Interviewer: The target is the major curlin subunit, and every structure and every change in binding we discuss is a computer model's prediction, not a measurement.
Target sequence: MKLWKIMAVSALVFSGSSMASGFGYGGGPSTPVFQTTNWHEELQIYQEGSLNLANATQTSAQNSLTTVNQHGNANVASSNQVGDRSLLDIHQAGNFNRADALQSGDKSKLLISQSGTANYANATQSASGSLANIVQVGTANRAYASQQ
Starting binder sequence: DEWQRAQDDLRERLRDPDISAEEVIELARRAQEALTRVPEVREPFEFRFEANGRTFLVRYEYGKGVEVTEE

Structure prediction before any mutation:
Amino acid sequence: MKLWKIMAVSALVFSGSSMASGFGYGGGPSTPVFQTTNWHEELQIYQEGSLNLANATQTSAQNSLTTVNQHGNANVASSNQVGDRSLLDIHQAGNFNRADALQSGDKSKLLISQSGTANYANATQSASGSLANIVQVGTANRAYASQQ
Amino acid sequence: DEWQRAQDDLRERLRDPDISAEEVIELARRAQEALTRVPEVREPFEFRFEANGRTFLVRYEYGKGVEVTEE
């Protein structure tokens, strides 16, 4: 049995009664919290394994969801979500993978999926109503996406 | 920042399909050793990674440091 180290979830903060309905994307905690208003910034970080680092920020991202799922070791995810009504999802499976994402467009989806070793993805999405999807499988692949 | 640069080095050097096992071992060891000091890691861990058709084992014990070997 491998020894797993789980880094702390940096923030999963709700206020209000309706946040549980947003968990259809997976990767977040199963326990609902409530909100008393309609402002929804939801940030879910799930880490399994050792030495994974997630640094995810949401700034004025109303009704938006960021999810980071890291499985394996020494994966690094950095995301910054400013867009409203948007989805930012990073999934890393393997080791030494790095994903950097900036999403400032509204009503947009930014998806990064890395499986393997030492893959690098950098995505910047300022376009609204848009989809950016990076999928990397293997070793040392590099992907750069820019939507304006 | 030492661990970030070490990981970036590893990611860049693994783009060379002819990189020697010895260089992969050293780069992975450097990256992992640096990461265990910020913050200080006391829990042992071990994991495998695949690179260029080769498998490497990373092992850590507090006080002994990080070892990387090719399997």

Interviewer: The starting design is the first incumbent. Trial 1 is R11V+E50T. Does it improve binding, or is it a liability?

Designer: R11 is on the binder's helix 1. Its side chain hydrogen-bonds to the backbone of the target's F96 and lies against R98 and A118, although R98 carries the same charge. E50, on strand 1, uses its own backbone to hydrogen-bond to T117. The pair is a predicted liability, and a large one. The model finds no placement it trusts for the variant, so there are no new contacts to read. One possible reason is that valine lacks arginine's charged, hydrogen-bonding end. The starting design stays the incumbent.

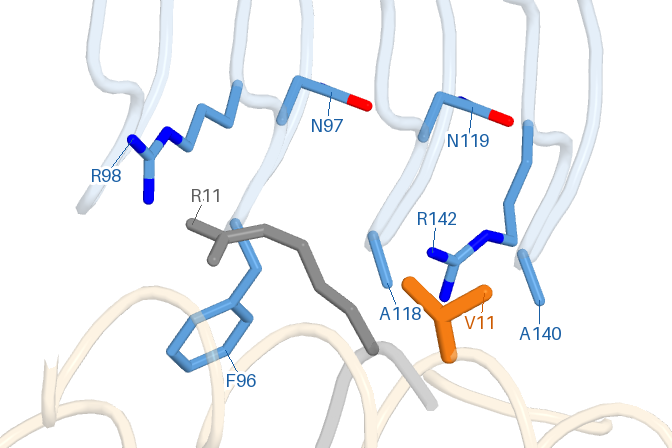
R11V in close-up, old side chain gray and new one orange, with target residues including F96, R98 and A118 in blue. The close-ups each come from a single predicted structure, whose polar contacts are dashed; the discussion ignores those that don't recur across predictions.

Interviewer: Trial 2 is F45V+F47H. Could it give the binder a tighter hold on the target?

Designer: Both phenylalanines are on strand 1. F45 rests on the target's S50 and L51, and F47 on N73, N95 and F96. The prediction is a looser hold, by a plain margin. Again the model can't place the variant reliably. Histidine is more polar than phenylalanine, which may suit F96 less well, but the trial can't separate the two mutations. Neither is kept.

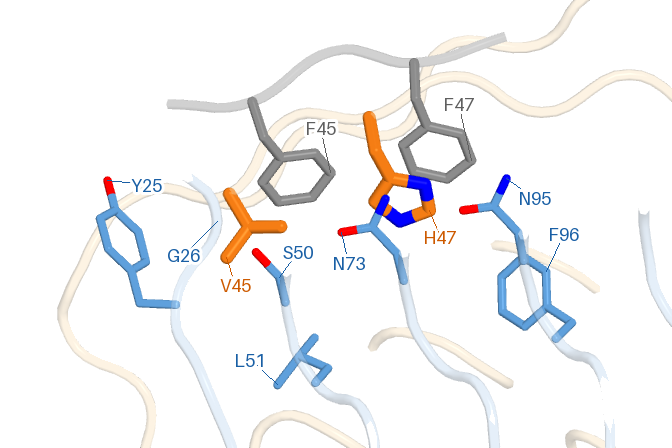
F47H and F45V in close-up, with target residues including S50, L51, N73 and F96.

Interviewer: Trial 3 takes R11I alone, still on the starting design. Does the variant retain less affinity for the target than the incumbent?

Designer: The arginine has the contacts I described: the F96 backbone, R98 and A118. Yes, the variant is predicted to retain much less. No dependable pose comes back, so the new contacts are unknown. With a single mutation, though, the loss belongs to position 11. Isoleucine, like valine, is uncharged and can't make the side-chain hydrogen bond. The incumbent is unchanged.

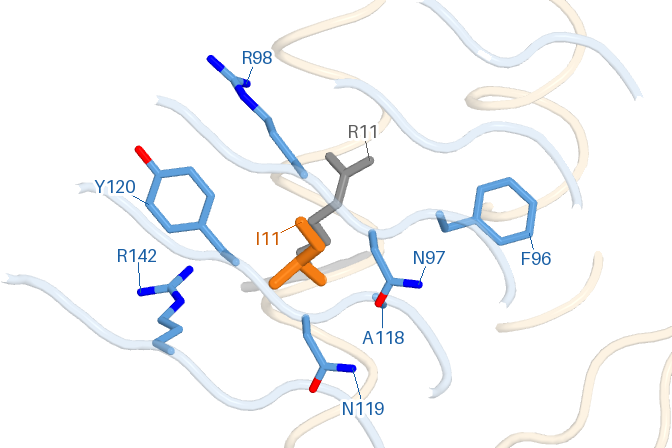
R11I in close-up, with target residues including F96, R98, A118 and Y120.

Interviewer: Trial 4 puts a large aromatic there instead: R11W. Would that hurt the binder's grip on the target?

Designer: It replaces the same arginine, with the same contacts to F96, R98 and A118. Yes, binding is predicted to weaken greatly. The model isn't sure where this variant sits either. Tryptophan is big, so lost size alone doesn't fit all three replacements. What they share is the loss of arginine's charge. R11 stays.

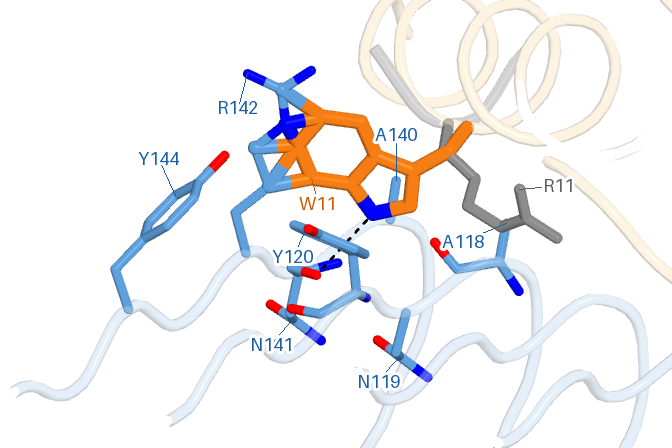
R11W in close-up, with target residues including A118, Y120, A140 and R142.

Interviewer: Trial 5 is D8N+P44V. Better binder, worse binder, or equivalent?

Designer: D8, on helix 1, forms a salt bridge with the target's R98. P44 is in a loop and has no lasting contact with the target. The computed verdict is a much worse binder. There's no trustworthy pose to inspect. Asparagine has no charge, so it can't keep the salt bridge, and that may be the cause, though P44V could contribute. Both mutations are dropped.

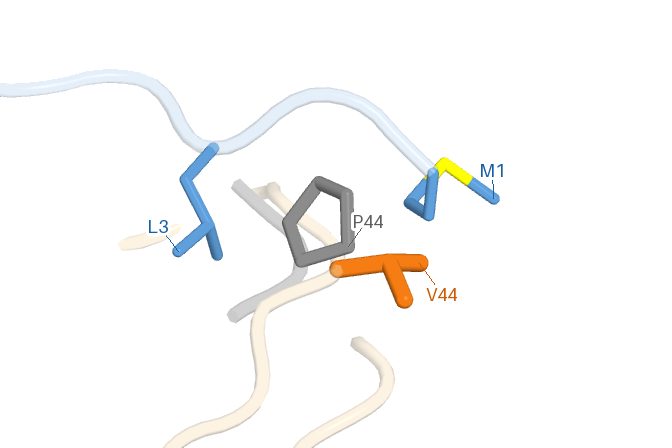
P44V in close-up, with target residues M1 and L3.

Interviewer: Trial 6 is A51L, on the same incumbent. Does it improve binding, or is it a liability?

Designer: A51 is on strand 1, where it only grazes the target's T139. The model calls the mutation a liability, again a large one. It gives no firm placement for the variant, and so slight a starting contact doesn't explain so big a loss. All we can say is that leucine is bulkier than alanine. A51 remains.

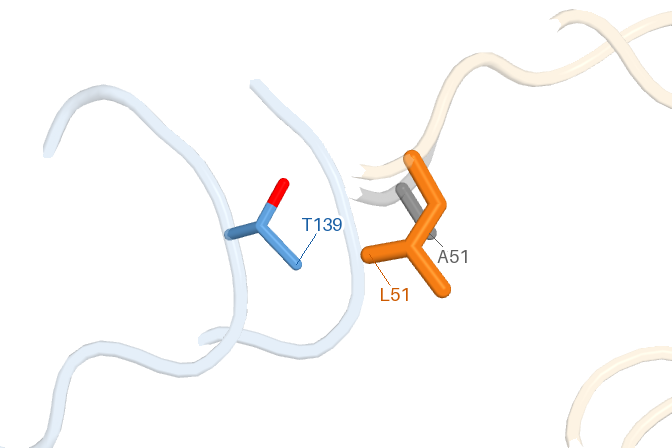
A51L in close-up, the variant laid onto the earlier design's pose, with target residue T139.

Interviewer: Trial 7 is F45D+E50V. Could that give the binder a tighter hold?

Designer: F45 lies against S50 and L51 of the target, and E50 has its backbone hydrogen bond to T117. No, the predicted hold is far looser. The variant's pose is too uncertain to interpret. Aspartate would bring a negative charge near the greasy side chain of L51, a plausible problem, but E50V changed at the same time. The starting design is still the incumbent.

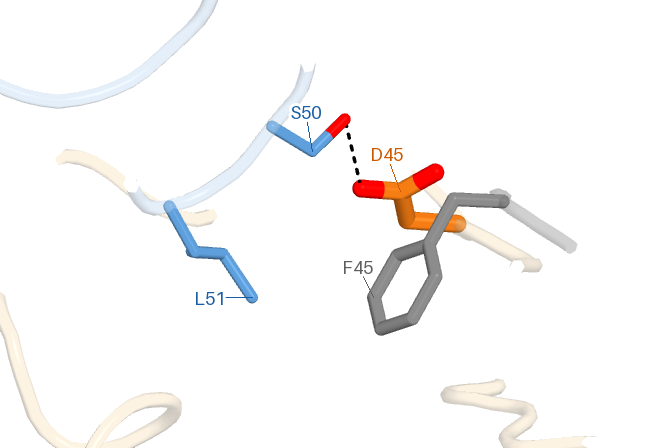
F45D in close-up, with target residues S50 and L51.

Interviewer: Trial 8 moves to helix 2 with Q32A. Does this variant retain less affinity than the incumbent?

Designer: Q32 leans on the target's F96. No, the variant is predicted to hold more, a plain gain. A32 still touches F96, and the neighboring A31 now reaches it too. Two contacts disappear elsewhere: R15 with A140, and F49 with T117. A small, nonpolar alanine probably suits the aromatic F96 better than polar glutamine does. Q32A is carried forward in the new incumbent.

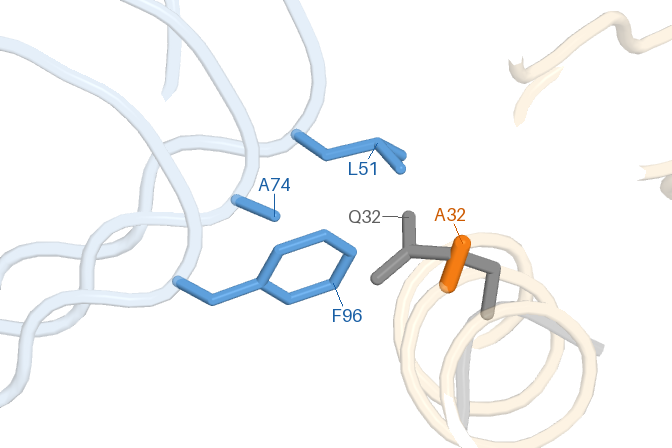
Q32A in close-up, with target residues L51, A74 and F96.

Interviewer: Trial 9 adds Q4K+P39Q to that incumbent. Would it hurt the binder's grip on the target?

Designer: Q4, on helix 1, has only a glancing contact with the target's R98. P39, on helix 2, has no steady contact. No, the pair is predicted to improve the grip, by a plain margin. K4 now lies along R98 despite their matching charges. Q39's side chain hydrogen-bonds to the backbone of L51 and also touches L53. T36 gains L51, while W3 loses L53. Q39's new hydrogen bond is a likely help, since proline's side chain can't make one, but the trial doesn't isolate it. Both mutations join Q32A in the incumbent.

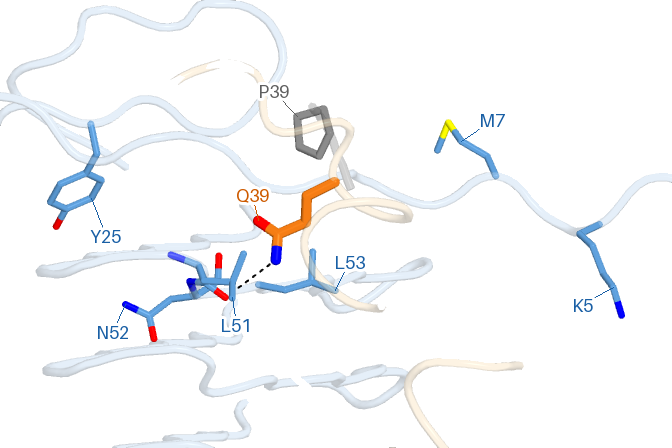
P39Q in close-up, with target residues including L51, N52 and L53.

Interviewer: Trial 10 is E12W+F47N. Better binder, worse binder, or equivalent?

Designer: E12, on helix 1, forms a salt bridge with the target's R142. In this incumbent, F47 touches N73 and F96. The model predicts a much worse binder. W12 still lies on R142, but without the salt bridge. N47 keeps N73 and loses F96. K4 also comes away from R98, while W3 regains L53. The lost charge pairing at R142 may matter, but so may the lost F96 contact. Neither mutation is adopted.

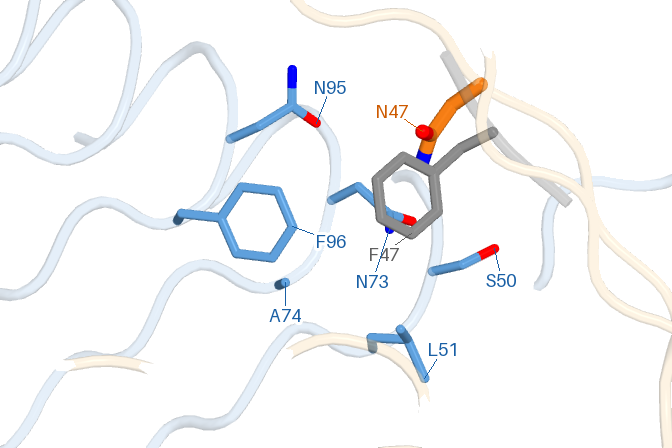
F47N in close-up, with target residues including L51, N73, N95 and F96.

Interviewer: Trial 11 is R11W+R48Y, so tryptophan at 11 is tested on the newer incumbent. Does the pair improve binding, or is it a liability?

Designer: R11 now rests on A118, Y120 and A140 of the target. R48, on strand 1, just brushes N73 and N95. The pair is a predicted liability, of plain size. W11 keeps A118 and Y120 and swaps A140 for R142, while Y48 keeps only a faint touch on N95. Those contacts look similar, so they don't really account for the drop. The incumbent keeps both arginines.

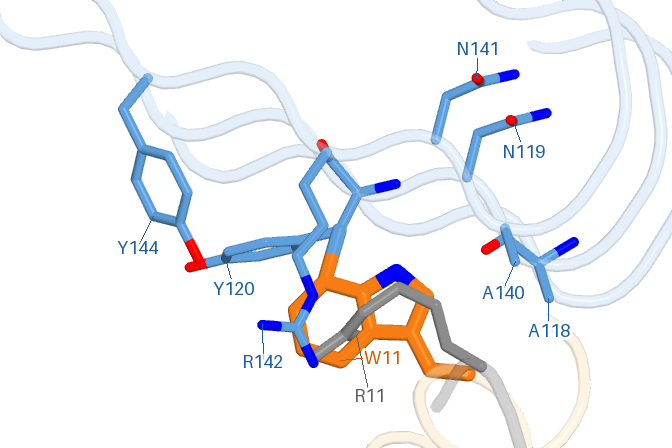
R11W in close-up on the later design, with target residues including A118, Y120, A140 and R142.

Interviewer: Trial 12 is T36V. Could it give the binder a tighter hold on the target?

Designer: T36 is on helix 2, against the target's L51. No, the predicted hold stays about the same. V36 touches L51 just as threonine does. The two side chains are close in size, which probably explains the lack of change. The incumbent keeps T36.

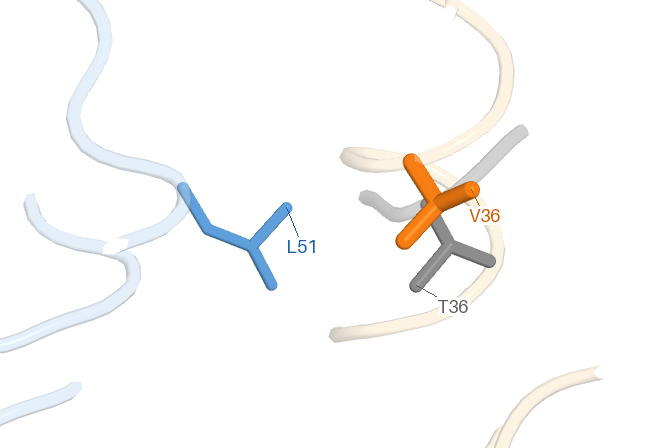
T36V in close-up, with target residue L51.

Interviewer: Trial 13 is W3Y+F45A. Does the variant retain less affinity than the incumbent?

Designer: W3, near the start of helix 1, touches the target's V76. F45 is still on S50 and L51. No, the variant is predicted to hold more, another plain gain. Y3's side chain hydrogen-bonds to the backbone of A74, and the residue touches V76 and R98. A45 barely meets S50. Elsewhere, Q7 gains side-chain hydrogen bonds to the backbones of F96 and N119, and L10 reaches A118. Tyrosine's new hydrogen bond may help, but F45A changed alongside it. Both mutations are carried forward.

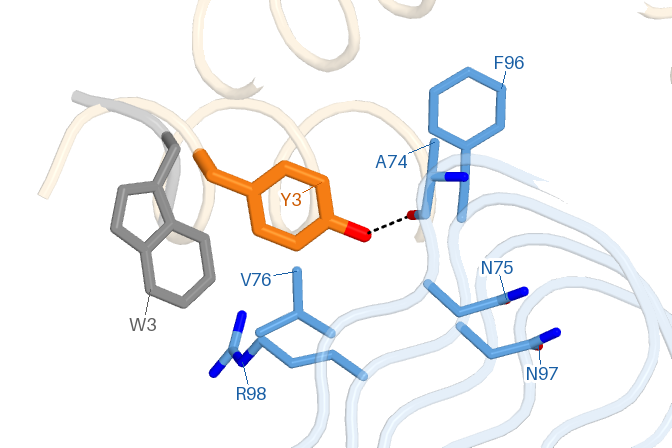
W3Y in close-up, with target residues including A74, V76, F96 and R98.

Interviewer: Trial 14 enlarges two side chains on helix 2: A31M+L35W. Would that hurt the binder's grip?

Designer: A31 touches F96. L35 covers the target's L51, L53, A74 and V76. Yes, the grip is predicted to weaken greatly. M31 adds A74 to its F96 contact, but W35 keeps only L51. Contacts also vanish on helix 1: Y3 and K4 lose R98, and L10 loses A118. The added bulk may fit poorly here, though we can't say which residue is more to blame. The incumbent stands.

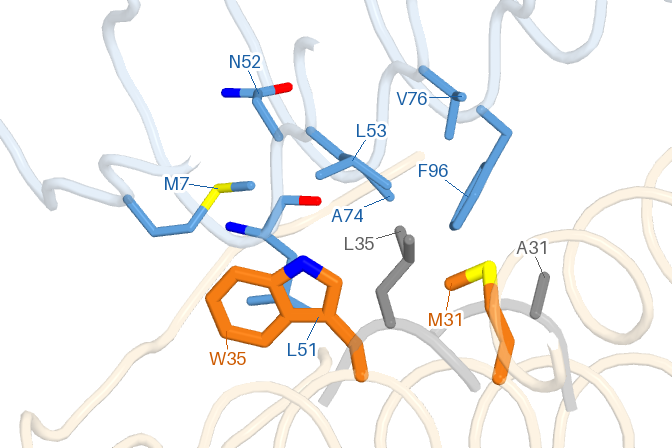
L35W and A31M in close-up, with target residues including L51, L53, A74, V76 and F96.

Interviewer: Trial 15 is Y3F+F47L. Better binder, worse binder, or equivalent?

Designer: Y3 has its hydrogen bond to the A74 backbone and its contacts with V76 and R98. F47 touches N73 and F96. This is a much worse binder, according to the model. F3 keeps V76 and R98 but loses the hydrogen bond. L47 holds N73, picks up L51 and gives up F96. Phenylalanine has no hydroxyl, so the missing hydrogen bond is one likely cause, with the F47L change as another. Y3 and F47 remain.

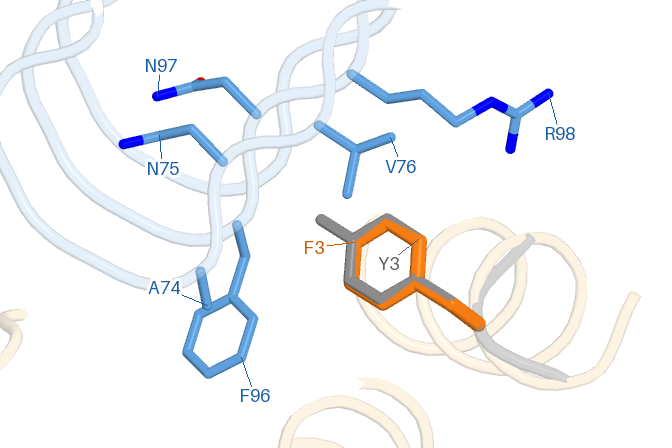
Y3F in close-up, with target residues including A74, V76, F96 and R98.

Interviewer: Trial 16 is A28Q+E50D. Does it improve binding, or is it a liability?

Designer: A28, on helix 2, touches the target's F96, and E50 still pairs through its backbone with T117. The prediction is a large liability. Q28 stays on F96, but D50 loses the hydrogen bond and only skims T117. Q28 also puts a polar side chain against an aromatic one, which may not help. The two effects can't be separated, and both mutations are left out.

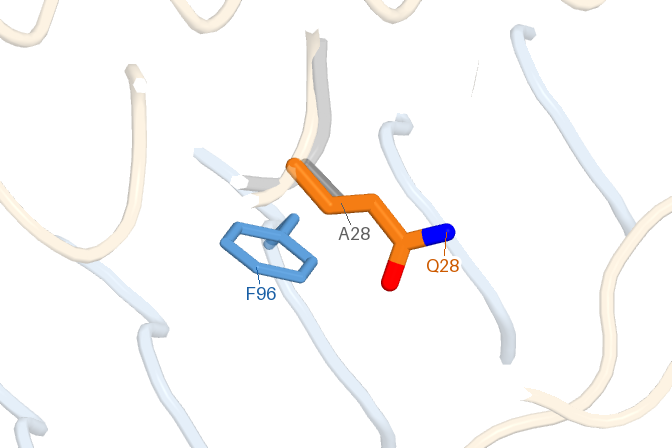
A28Q in close-up, with target residue F96.

Interviewer: Trial 17 alters charge on helix 1: Q7E+D8K. Could it give the binder a tighter hold on the target?

Designer: Q7's side chain hydrogen-bonds to the backbones of F96 and N119 and to R98. D8 has its salt bridge with R98. No, the hold is predicted to be far looser. E7 forms a salt bridge of its own with R98 but loses both backbone partners, and K8 touches nothing steadily. Y3 also loses A74 and R98. Lysine's positive charge can't pair with R98, a probable part of the loss. The incumbent keeps Q7 and D8.

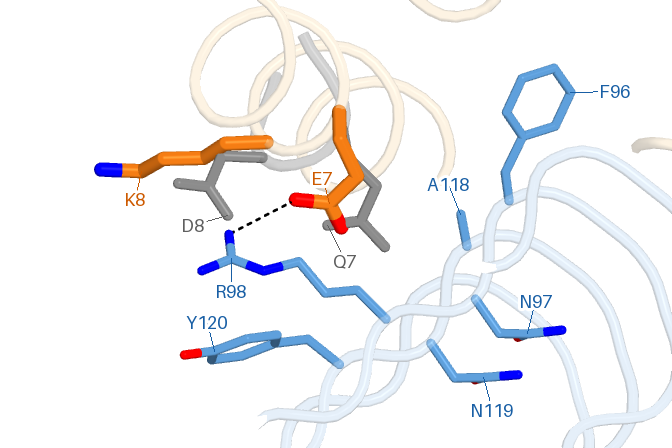
Q7E and D8K in close-up, with target residues including F96, R98, N119 and Y120.

Interviewer: Trial 18 is Y3L+Q39L. Does the variant retain less affinity than the incumbent?

Designer: Y3 is bound to A74, V76 and R98 as before. Q39's side chain hydrogen-bonds to the L51 backbone, and the residue touches L53. Yes, it's predicted to retain less, by a plain margin. L3 makes only faint contacts with L53, V76 and R98. L39 touches L51 and L53 without the hydrogen bond. Q7 loses F96 and N119, and D8 loses its salt bridge. Leucine can't replace either side-chain hydrogen bond, which is a reasonable explanation for the pair. Neither leucine is kept.

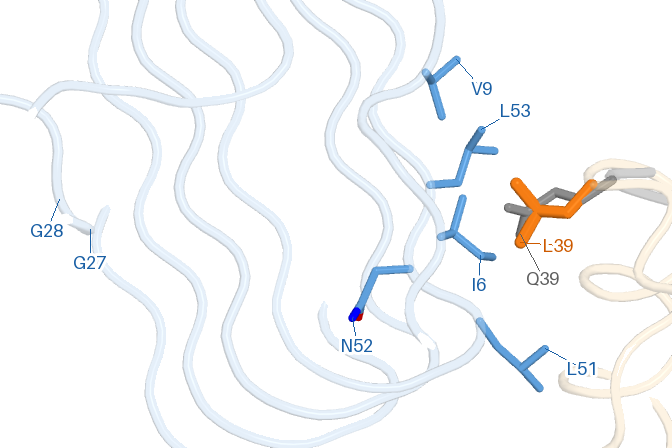
Q39L in close-up, with target residues including L51, N52 and L53.

Interviewer: Trial 19 is A28F. Would it hurt the binder's grip on the target?

Designer: A28 sits against F96. Yes, the model expects weaker binding, by a plain margin. Yet F28 keeps F96 and adds T117, and F47 gains S50. The contacts don't explain the loss; phenylalanine's extra bulk is only a suspect. A28 stays.

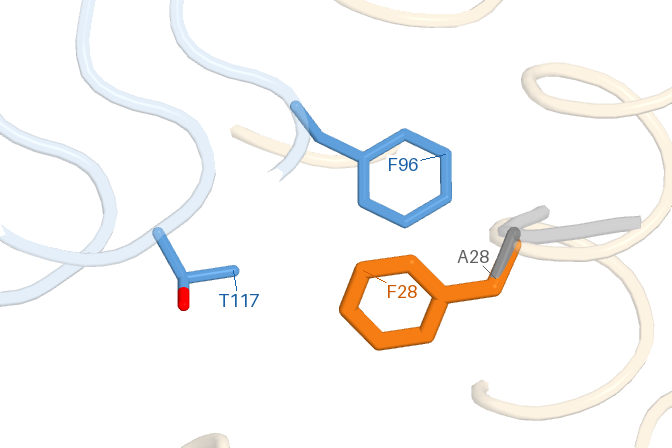
A28F in close-up, with target residues F96 and T117.

Interviewer: Which design is the overall best, then?

Designer: The incumbent from trial 13, which carries W3Y+Q4K+Q32A+P39Q+F45A. It's predicted to bind far better than the starting design, and the model is confident of its interface. Whether it really binds is unknown.
Best design sequence: DEYKRAQDDLRERLRDPDISAEEVIELARRAAEALTRVQEVREPAEFRFEANGRTFLVRYEYGKGVEVTEE

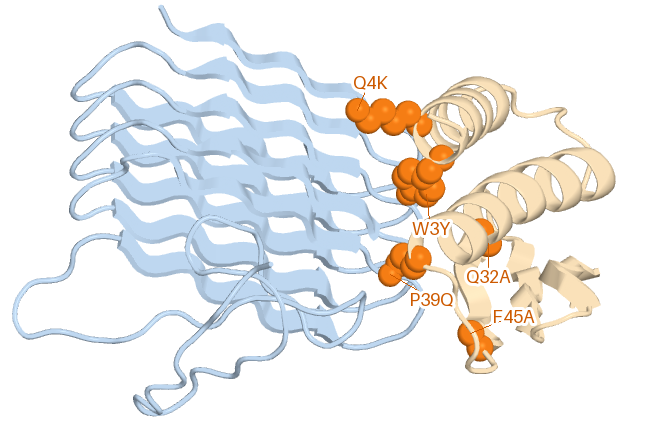
The whole final complex, target pale blue and binder pale orange, with the side chains that differ from the start as orange spheres.

Interviewer: What does this target want from a binder?

Designer: The predictions favor a helix 1 that meets the target's R98 with polar and acidic side chains. D8 supplies the negative charge, Q7 the hydrogen bonds, and Y3 an aromatic ring that can also hydrogen-bond. Their replacements all lost, but always in pairs, so each residue's share is uncertain. Position 11 is clearer: valine, isoleucine and tryptophan all lost, two of them as single mutations, so keep the arginine. E12 is worth keeping for its salt bridge with R142, on thinner evidence.

Helix 2 wants small, nonpolar residues facing F96. Q32A gained on its own, and A28F lost on its own. Larger residues at 28 and 31 also lost in pairs. L35 covers a greasy patch of L51, L53, A74 and V76, and the one attempt to enlarge it lost, again in a pair. Position 36 accepts threonine or valine. At 39, glutamine looks useful for reaching the L51 backbone.

On strand 1, F47 is the aromatic to keep: histidine, asparagine and leucine all appeared in losing pairs. Position 45 doesn't seem to need its aromatic, since alanine was part of a gain, but aspartate was part of a large loss. E50 is best left alone, though its contact comes from the backbone and its side chain's role is unclear. A51 should stay small.

So avoid removing charge at 11, adding bulk at 28 or 51, and, more tentatively, giving up the negative charge at 8. And don't judge by contacts alone: A28F gained some and was still predicted to bind less well.